This site on a bacterial toxin asks a binder to handle several kinds of chemistry at once. Hydrophobic side chains from a helix and nearby strands need covering, exposed backbone near the N-terminus needs hydrogen-bond partners, and glutamates add negative charge. The binder is a 116-residue nanobody. All structures and binding outcomes described here are computed, and none has been measured.

Target sequence: MTGPEIEFEWDDAKSDACFEERGFDFEYAAQIFLGPVLQKPDDRKEYGEPRIRAAGLIEGIPFMVVYTVRGTCLRIISARKMHRKEWIKWQN

Starting nanobody: QLQLVESGGGLVQAGGSMRLSCAASGSVSDYIFGWHRQAPGKQRELVAAIRRSLILYDDSVKGRFTISRDNTKNTVYLQMNSLKVEDTAVYYCARKDYYNLVYEYWGQGTQVTVSS

Modelled complex:
Amino acid sequence: MTGPEIEFEWDDAKSDACFEERGFDFEYAAQIFLGPVLQKPDDRKEYGEPRIRAAGLIEGIPFMVVYTVRGTCLRIISARKMHRKEWIKWQN
Amino acid sequence: QLQLVESGGGLVQAGGSMRLSCAASGSVSDYIFGWHRQAPGKQRELVAAIRRSLILYDDSVKGRFTISRDNTKNTVYLQMNSLKVEDTAVYYCARKDYYNLVYEYWGQGTQVTVSS
Repeated sequence: MTGPEIEFEWDDAKSDACFEERGFDFEYAAQIFLGPVLQKPDDRKEYGEPRIRAAGLIEGIPFMVVYTVRGTCLRIISARKMHRKEWIKWQN
Repeated sequence: QLQLVESGGGLVQAGGSMRLSCAASGSVSDYIFGWHRQAPGKQRELVAAIRRSLILYDDSVKGRFTISRDNTKNTVYLQMNSLKVEDTAVYYCARKDYYNLVYEYWGQGTQVTVSS
């Protein structure tokens, strides 16, 4: 088995809010998944699905994306730029 | 089992252009594919990656390289323009594994040599 296709999904209202507040949407932030990502578990929540924090670069700028796995989809929950100090700390 | 075969490399003068091809034994449409390169004595680095319309470039190649795909031919391309001597490397086509999100499926590589 070559593995499932990689699909992204999200709440459109949250993605639009991110664009209005931060200047990028979740589709833009999904670019981190094309490159190297550093991943750490987020604390487990009442949803019964674990959240995962992924850190990666887009055009040299570090981004943090919180997502969960739903079947064959990576559901993006939130996205933000990272401070450089935070990014350096995630390297280790 | 997925197989990836790169072609199109060779010798080119600085300022020239070259197109690399990565033929996959299976579908390329909804998977993450990336071109990586490894120069002598350096670590392998991601150059460009694609999934559907989503594209990522390394800063050193942005504006000069274009990644694309042809789903009917199960092929991923890297168009390289305005080539520089520092682009000299072995170029690898790779596909990311869904479960661990790491480039796990690799081709054999194709040499690109840019002469001044």

Residues are numbered sequentially along each chain, not by an antibody scheme. In the starting model, the binder's CDR1 loop lies along target residues Gly3 to Ile6, CDR2 covers the helix around target Leu34 and reaches Glu7, and CDR3 touches both regions. Each variant is made from the best design so far and compared with it.

## Variant 1: I32L and R51F

Binder Ile32 rests against target Ile6 and Leu34. Binder Arg51 hydrogen-bonds to the target's Ile6 backbone, forms a salt bridge with Glu7 and touches Phe8. My read on the prediction for this pair: probably a large loss in affinity.

The model finds no reliable pose, so there are no new contacts to inspect and neither mutation can be singled out. The starting design stays.

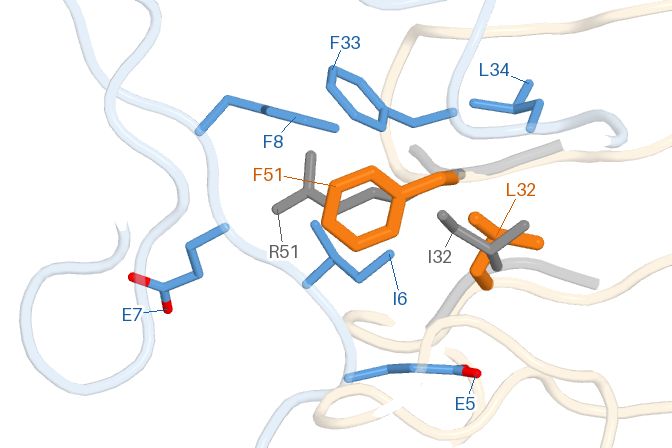
I32L and R51F near target Ile6, Glu7, Phe8 and Leu34, with old side chains gray, new ones orange and target residues blue. The close-ups each come from a single predicted structure, whose polar contacts are dashed; the text counts only contacts that most of the models share.

## Variant 2: Y99G

The change removes the ring of binder Tyr99, which lies against target Pro4. Its predicted effect is a looser hold on the target.

The variant cannot be placed with confidence and is dropped. Aromatic rings pair well with proline, so losing that contact may be the cost, along with the flexibility glycine adds to CDR3.

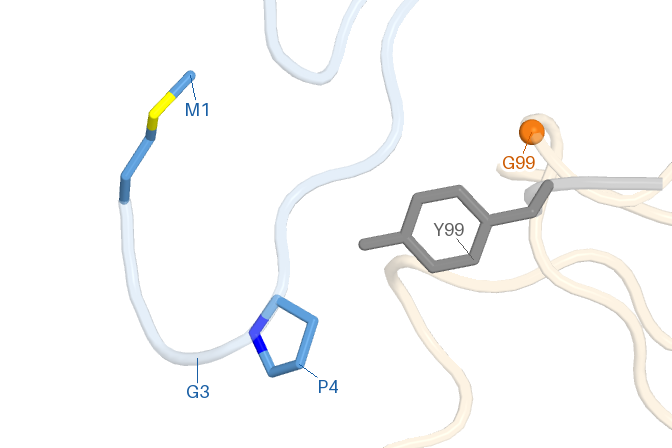
Y99G beside target Met1, Gly3 and Pro4.

## Variant 3: R95Y

Binder Arg95 touches target Thr2 and hydrogen-bonds to its backbone. The takeaway for R95Y: predicted binding deteriorates sharply.

No dependable pose emerges, and arginine stays. A rigid tyrosine probably cannot present a hydrogen-bond donor where the long, flexible arginine does.

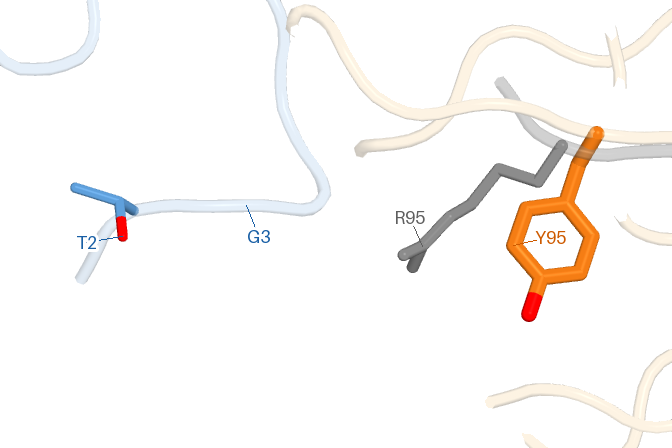
R95Y with target Thr2 and Gly3.

## Variant 4: I50W

Binder Ile50 only grazes target Leu34. According to the prediction, the I50W variant binds far worse than the best design so far.

Its placement is uncertain, and so slight an original contact does not explain the loss. Tryptophan may be too bulky for this part of CDR2, disturbing neighbours that do engage the target.

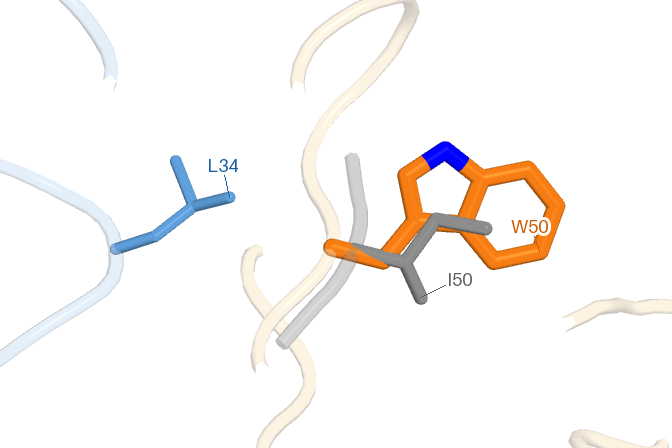
I50W near target Leu34, with the variant laid onto the earlier design's pose.

## Variant 5: Y98W

Binder Tyr98 contacts target Pro4, Ile6, Thr72 and Leu74, and hydrogen-bonds to the backbone of Gly71 and Thr72. My read on Y98W: probably no real difference in computed affinity.

Tryptophan lies against target Gly3, Pro4 and Ile6 and gives up the hydrogen bonds. Either those bonds add little or the new packing compensates. The starting design remains the reference.

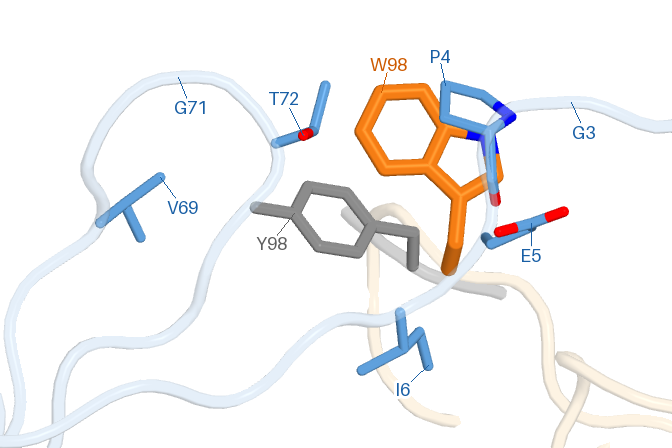
Y98W among target Gly3, Pro4, Ile6, Gly71 and Thr72.

## Variant 6: Y98S and V102Q

This change shrinks binder Tyr98, which spans target Pro4 and Thr72, and replaces binder Val102, which has no steady contact. The modelled hold on the target is tighter.

Binder Ser98 touches target Pro4 and hydrogen-bonds to its backbone, while binder Gln102 bonds to the backbone of target Val37. Binder Leu54 loses contact with target Glu27. The new hydrogen bonds plausibly outweigh what the tyrosine supplied, though the credit cannot be divided. Both mutations are carried forward.

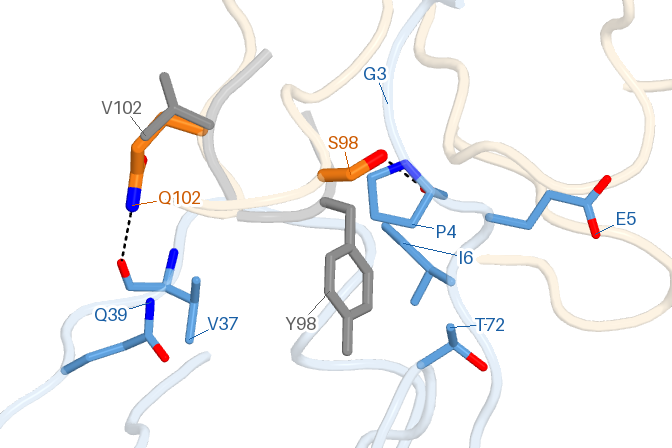
Y98S and V102Q with target Pro4, Ile6, Val37 and Thr72.

## Variant 7: I50W and R95S

Binder Ile50 brushes target Leu34, and binder Arg95 now hydrogen-bonds to both the backbone and side chain of target Thr2. The takeaway here is that computed binding falls steeply.

There is no trustworthy pose, and neither mutation is kept. I50W alone already produces a large predicted loss, so this says little about serine at position 95.

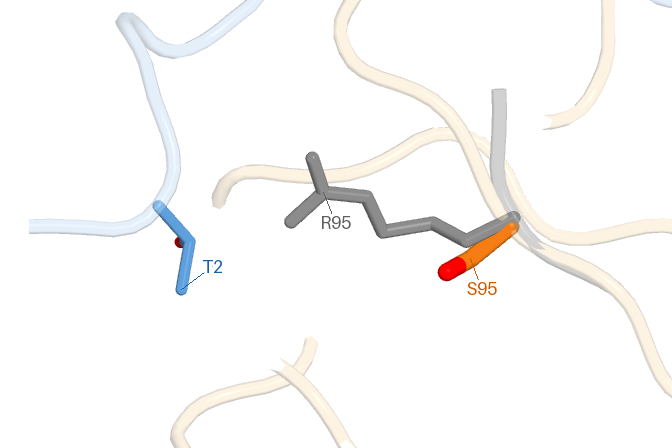
R95S near target Thr2, with the variant laid onto the earlier design's pose.

## Variant 8: R51H

Binder Arg51 pairs with target Glu7, touches Phe8 and bonds to the Ile6 backbone. The prediction has R51H binding far better than the best design so far.

Histidine keeps the backbone bond and nestles against target Ile6, Phe8 and Leu34, without the salt bridge. A compact ring that can also hydrogen-bond seems to suit this hydrophobic patch better than a long, charged chain. Elsewhere, binder Asp30 is no longer close to target Glu7, which may ease repulsion, and binder Leu54 leaves target Gln31. R51H is kept.

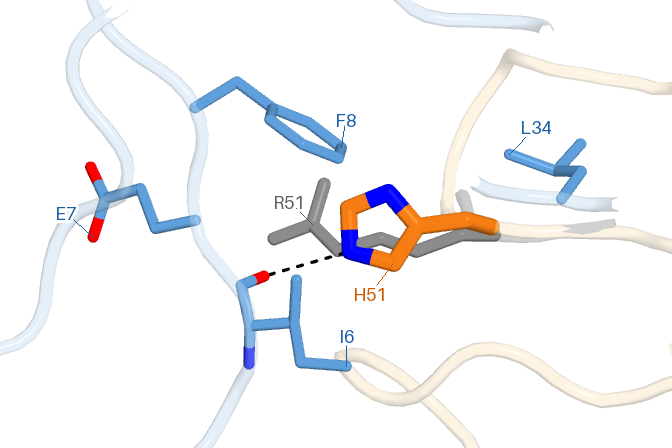
R51H among target Ile6, Glu7, Phe8 and Leu34.

## Variant 9: A49V and Q102I

Binder Ala49 sits against target Leu34, and binder Gln102 bonds to the target's Val37 backbone. I read the prediction as a probable large drop in affinity.

The model settles on no clear pose, and the pair is discarded. Branched valine may crowd target Leu34 where a methyl group fits, but its effect is not separated from that of Q102I.

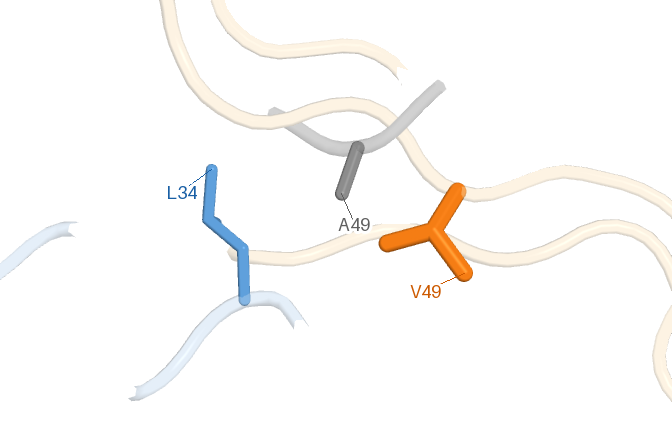
A49V beside target Leu34.

## Variant 10: R52I and Q102M

Two polar binder residues become hydrophobic: Arg52, currently resting against target Glu7, and Gln102, bonded to the target's Val37 backbone. The expected effect is a looser hold.

Neither replacement keeps a steady contact. Binder Ile32 also loses its contact with target Phe33, and binder Asn100 its backbone hydrogen bond with target Gln39. Removing a positive charge beside an acidic stretch is a plausible cause, though not an isolated one. Neither mutation is retained.

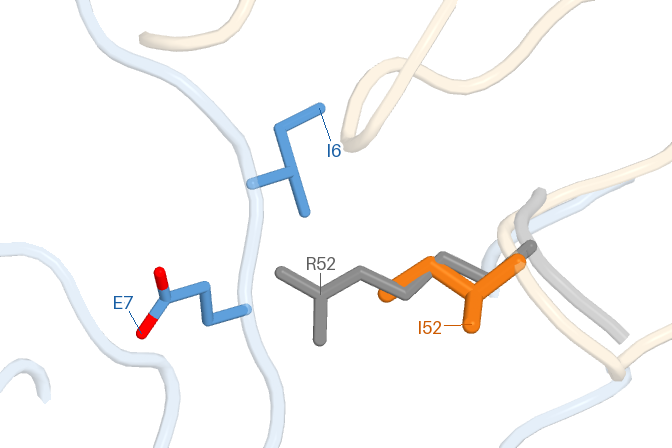
R52I with target Ile6 and Glu7.

## Variant 11: D30G and Q102R

Binder Asp30 makes a backbone-to-backbone hydrogen bond with target Ile6 and lies against the similarly charged Glu5. Binder Gln102 bonds to the target's Val37 backbone. My read on this pair: probably a gain in predicted affinity.

Binder Gly30 preserves the backbone bond, and binder Arg52 gains a salt bridge with target Glu5. Binder Arg102 finds no steady partner, and binder Ile32 loses contact with target Phe33. Relief of charge repulsion is the likeliest reading, although both mutations make the binder more positive and either could contribute. Both are carried forward.

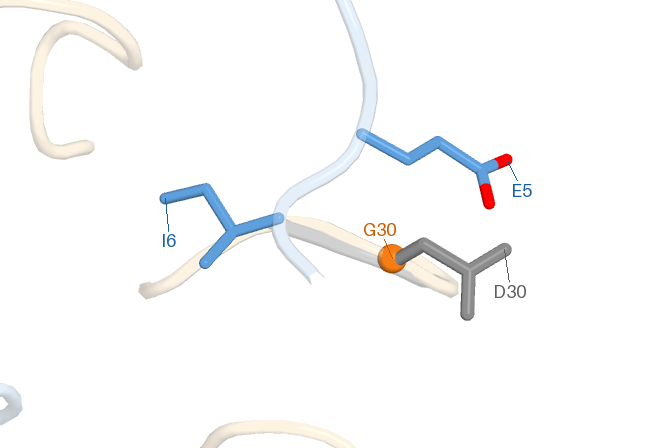
D30G beside target Glu5 and Ile6.

## Variant 12: Y31L and Y103K

Binder Tyr31 covers target Pro4 and Glu5 and bonds to the Gly3 backbone. Binder Tyr103 touches target Leu34 and bonds to its backbone. The takeaway for replacing both: modelled binding deteriorates.

Leucine only skims its target neighbours, and lysine makes no lasting contact. Binder Tyr99 picks up target Thr72, but binder Leu54 and Asn100 lose target Ala30 and Gln39, respectively. Each tyrosine combines packing with a hydrogen bond, which probably makes at least one hard to replace. Both tyrosines stay.

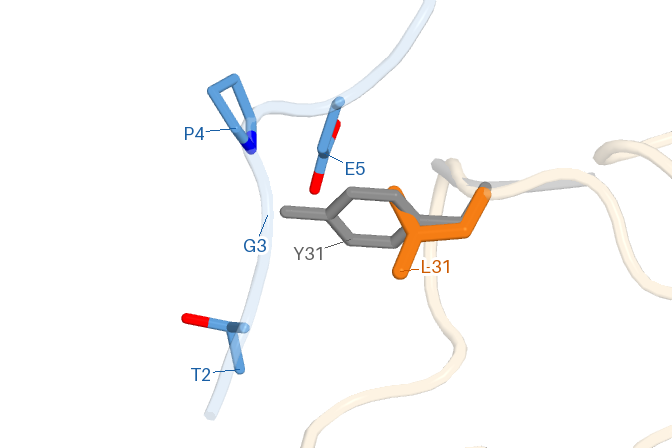
Y31L along target Thr2, Gly3, Pro4 and Glu5.

## Variant 13: L56M and R95L

Binder Leu56 contacts target Leu34 and Ile58, while binder Arg95 touches target Thr2 and bonds to its backbone. According to the prediction, this variant binds much more weakly than the best design so far.

Methionine retains only target Leu34, and the new leucine has no stable contact. Binder Tyr31 loses its packing against target Pro4, binder Ser98 its bond to the same residue, and binder His51 its packing against target Ile6. This suggests that Arg95 helps secure the target's N-terminal stretch, though L56M may share the blame. Both mutations are dropped.

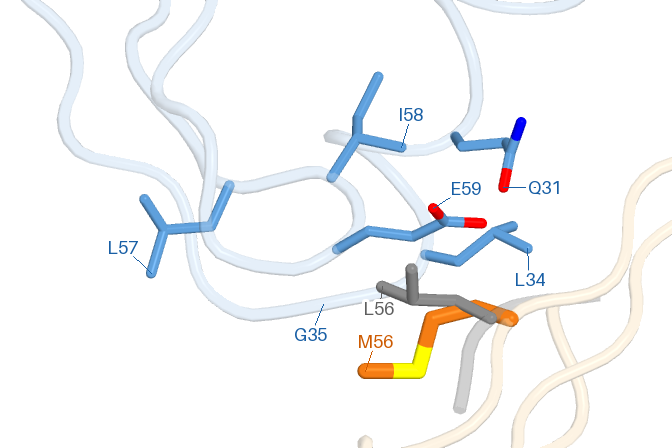
L56M near target Gln31, Leu34 and Ile58.

## Variant 14: A49R and L101I

The changes fall on binder Ala49, against target Leu34, and binder Leu101, against target Phe33 and Leu74. The predicted hold becomes far looser.

No reliable pose is available, and the pair is set aside. Arginine probably lacks room at position 49, although isoleucine's different branching could also spoil the fit at 101.

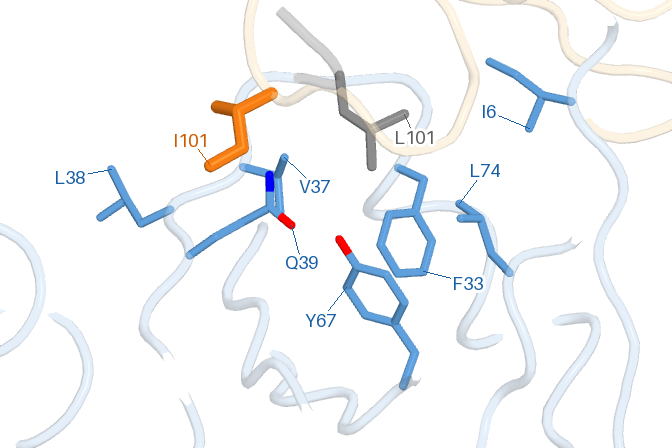
L101I near target Phe33, Tyr67 and Leu74, with the variant laid onto the earlier design's pose.

## Variant 15: I55L and Y99D

Binder Ile55 makes only glancing contact with target Gln31 and Leu34, and binder Tyr99 rests on target Pro4. The takeaway is that binding is predicted to weaken.

Leucine remains as peripheral as isoleucine. Aspartate has no steady contact, and binder Arg95 loses its bond to the target's Thr2 backbone. Together with Y99G, this points to the missing ring as the likely cost. Neither mutation is kept.

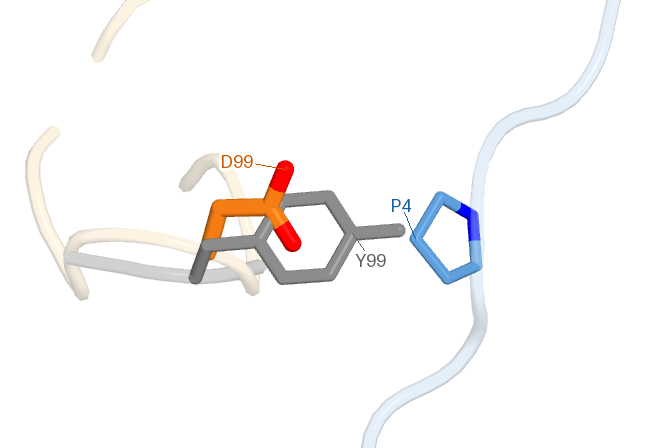
Y99D beside target Pro4.

## Variant 16: A49V and H51M

Binder Ala49 and His51 both touch target Leu34, and the histidine also contacts target Ile6 and Phe8 and bonds to the Ile6 backbone. The model predicts far poorer binding than for the best design so far.

The pose is unresolved and the variant is discarded. Methionine cannot donate histidine's hydrogen bond, but A49V also appears in an earlier large loss, so either could be responsible.

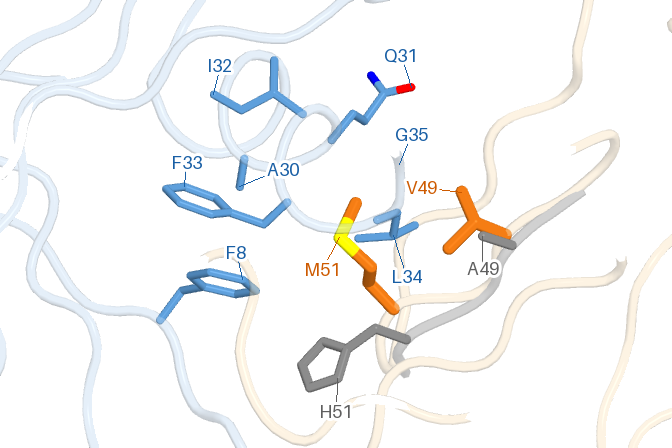
H51M and A49V near target Phe8, Ala30 and Leu34, with the variant laid onto the earlier design's pose.

## Variant 17: K96I

Binder Lys96 hydrogen-bonds to the backbone of target Phe33 and Gly35. My read on K96I: probably a large loss in modelled affinity.

Isoleucine makes no steady contact, and the binder shifts on the target. Lysine's ammonium group suits the exposed carbonyls at the end of a helix, so it likely helps fix the binder's orientation. Lysine stays.

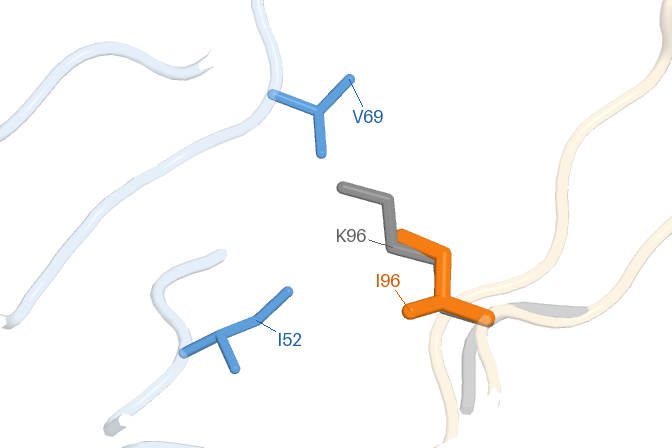
K96I with target Ile52 and Val69, with the old binder laid onto the new pose.

## The best design and what the target favors

The best design overall carries D30G, R51H, Y98S and V102R, the last by way of glutamine. It is predicted to bind far better than the start, with a confidently modelled interface.

Final sequence: QLQLVESGGGLVQAGGSMRLSCAASGSVSGYIFGWHRQAPGKQRELVAAIHRSLILYDDSVKGRFTISRDNTKNTVYLQMNSLKVEDTAVYYCARKDSYNLRYEYWGQGTQVTVSS

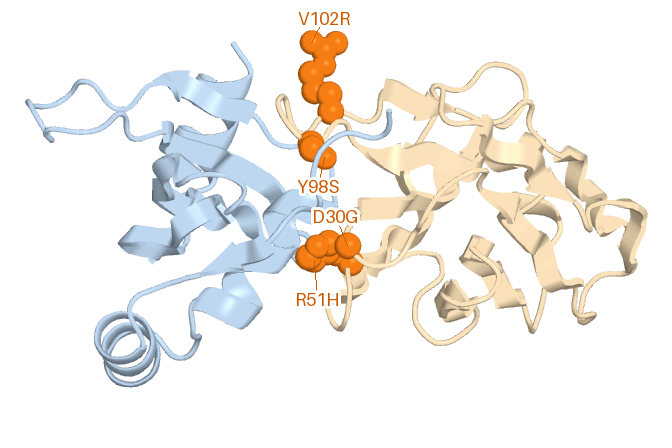
The whole final complex, with the target pale blue, the binder pale orange and side chains that differ from the start as orange spheres.

The predictions favor a close hydrophobic fit around target Leu34, supplied by binder Ile32, Ala49, His51, Leu54, Leu56 and Tyr103, with binder Leu101 covering target Phe33 and Leu74. The clearest preference is at binder position 51, for a compact ring that both packs and hydrogen-bonds.

They also favor side chains that bond to the target's backbone. Single mutations support binder Arg95 at target Thr2 and binder Lys96 at the helix end, while the evidence for binder Tyr31, Ser98 and Tyr103 comes from paired changes. Binder position 99 appears to need a ring against target Pro4. Near target Glu5 and Glu7, the favored arrangement is an uncharged binder residue 30 and a positive residue 52. Binder position 102 needs no direct contact.

The predictions argue against acidic side chains beside those glutamates, tryptophan at binder position 50 and loss of the long, basic donors at 95 and 96. Anything larger than alanine at 49 is also suspect, although it is only tested alongside other mutations.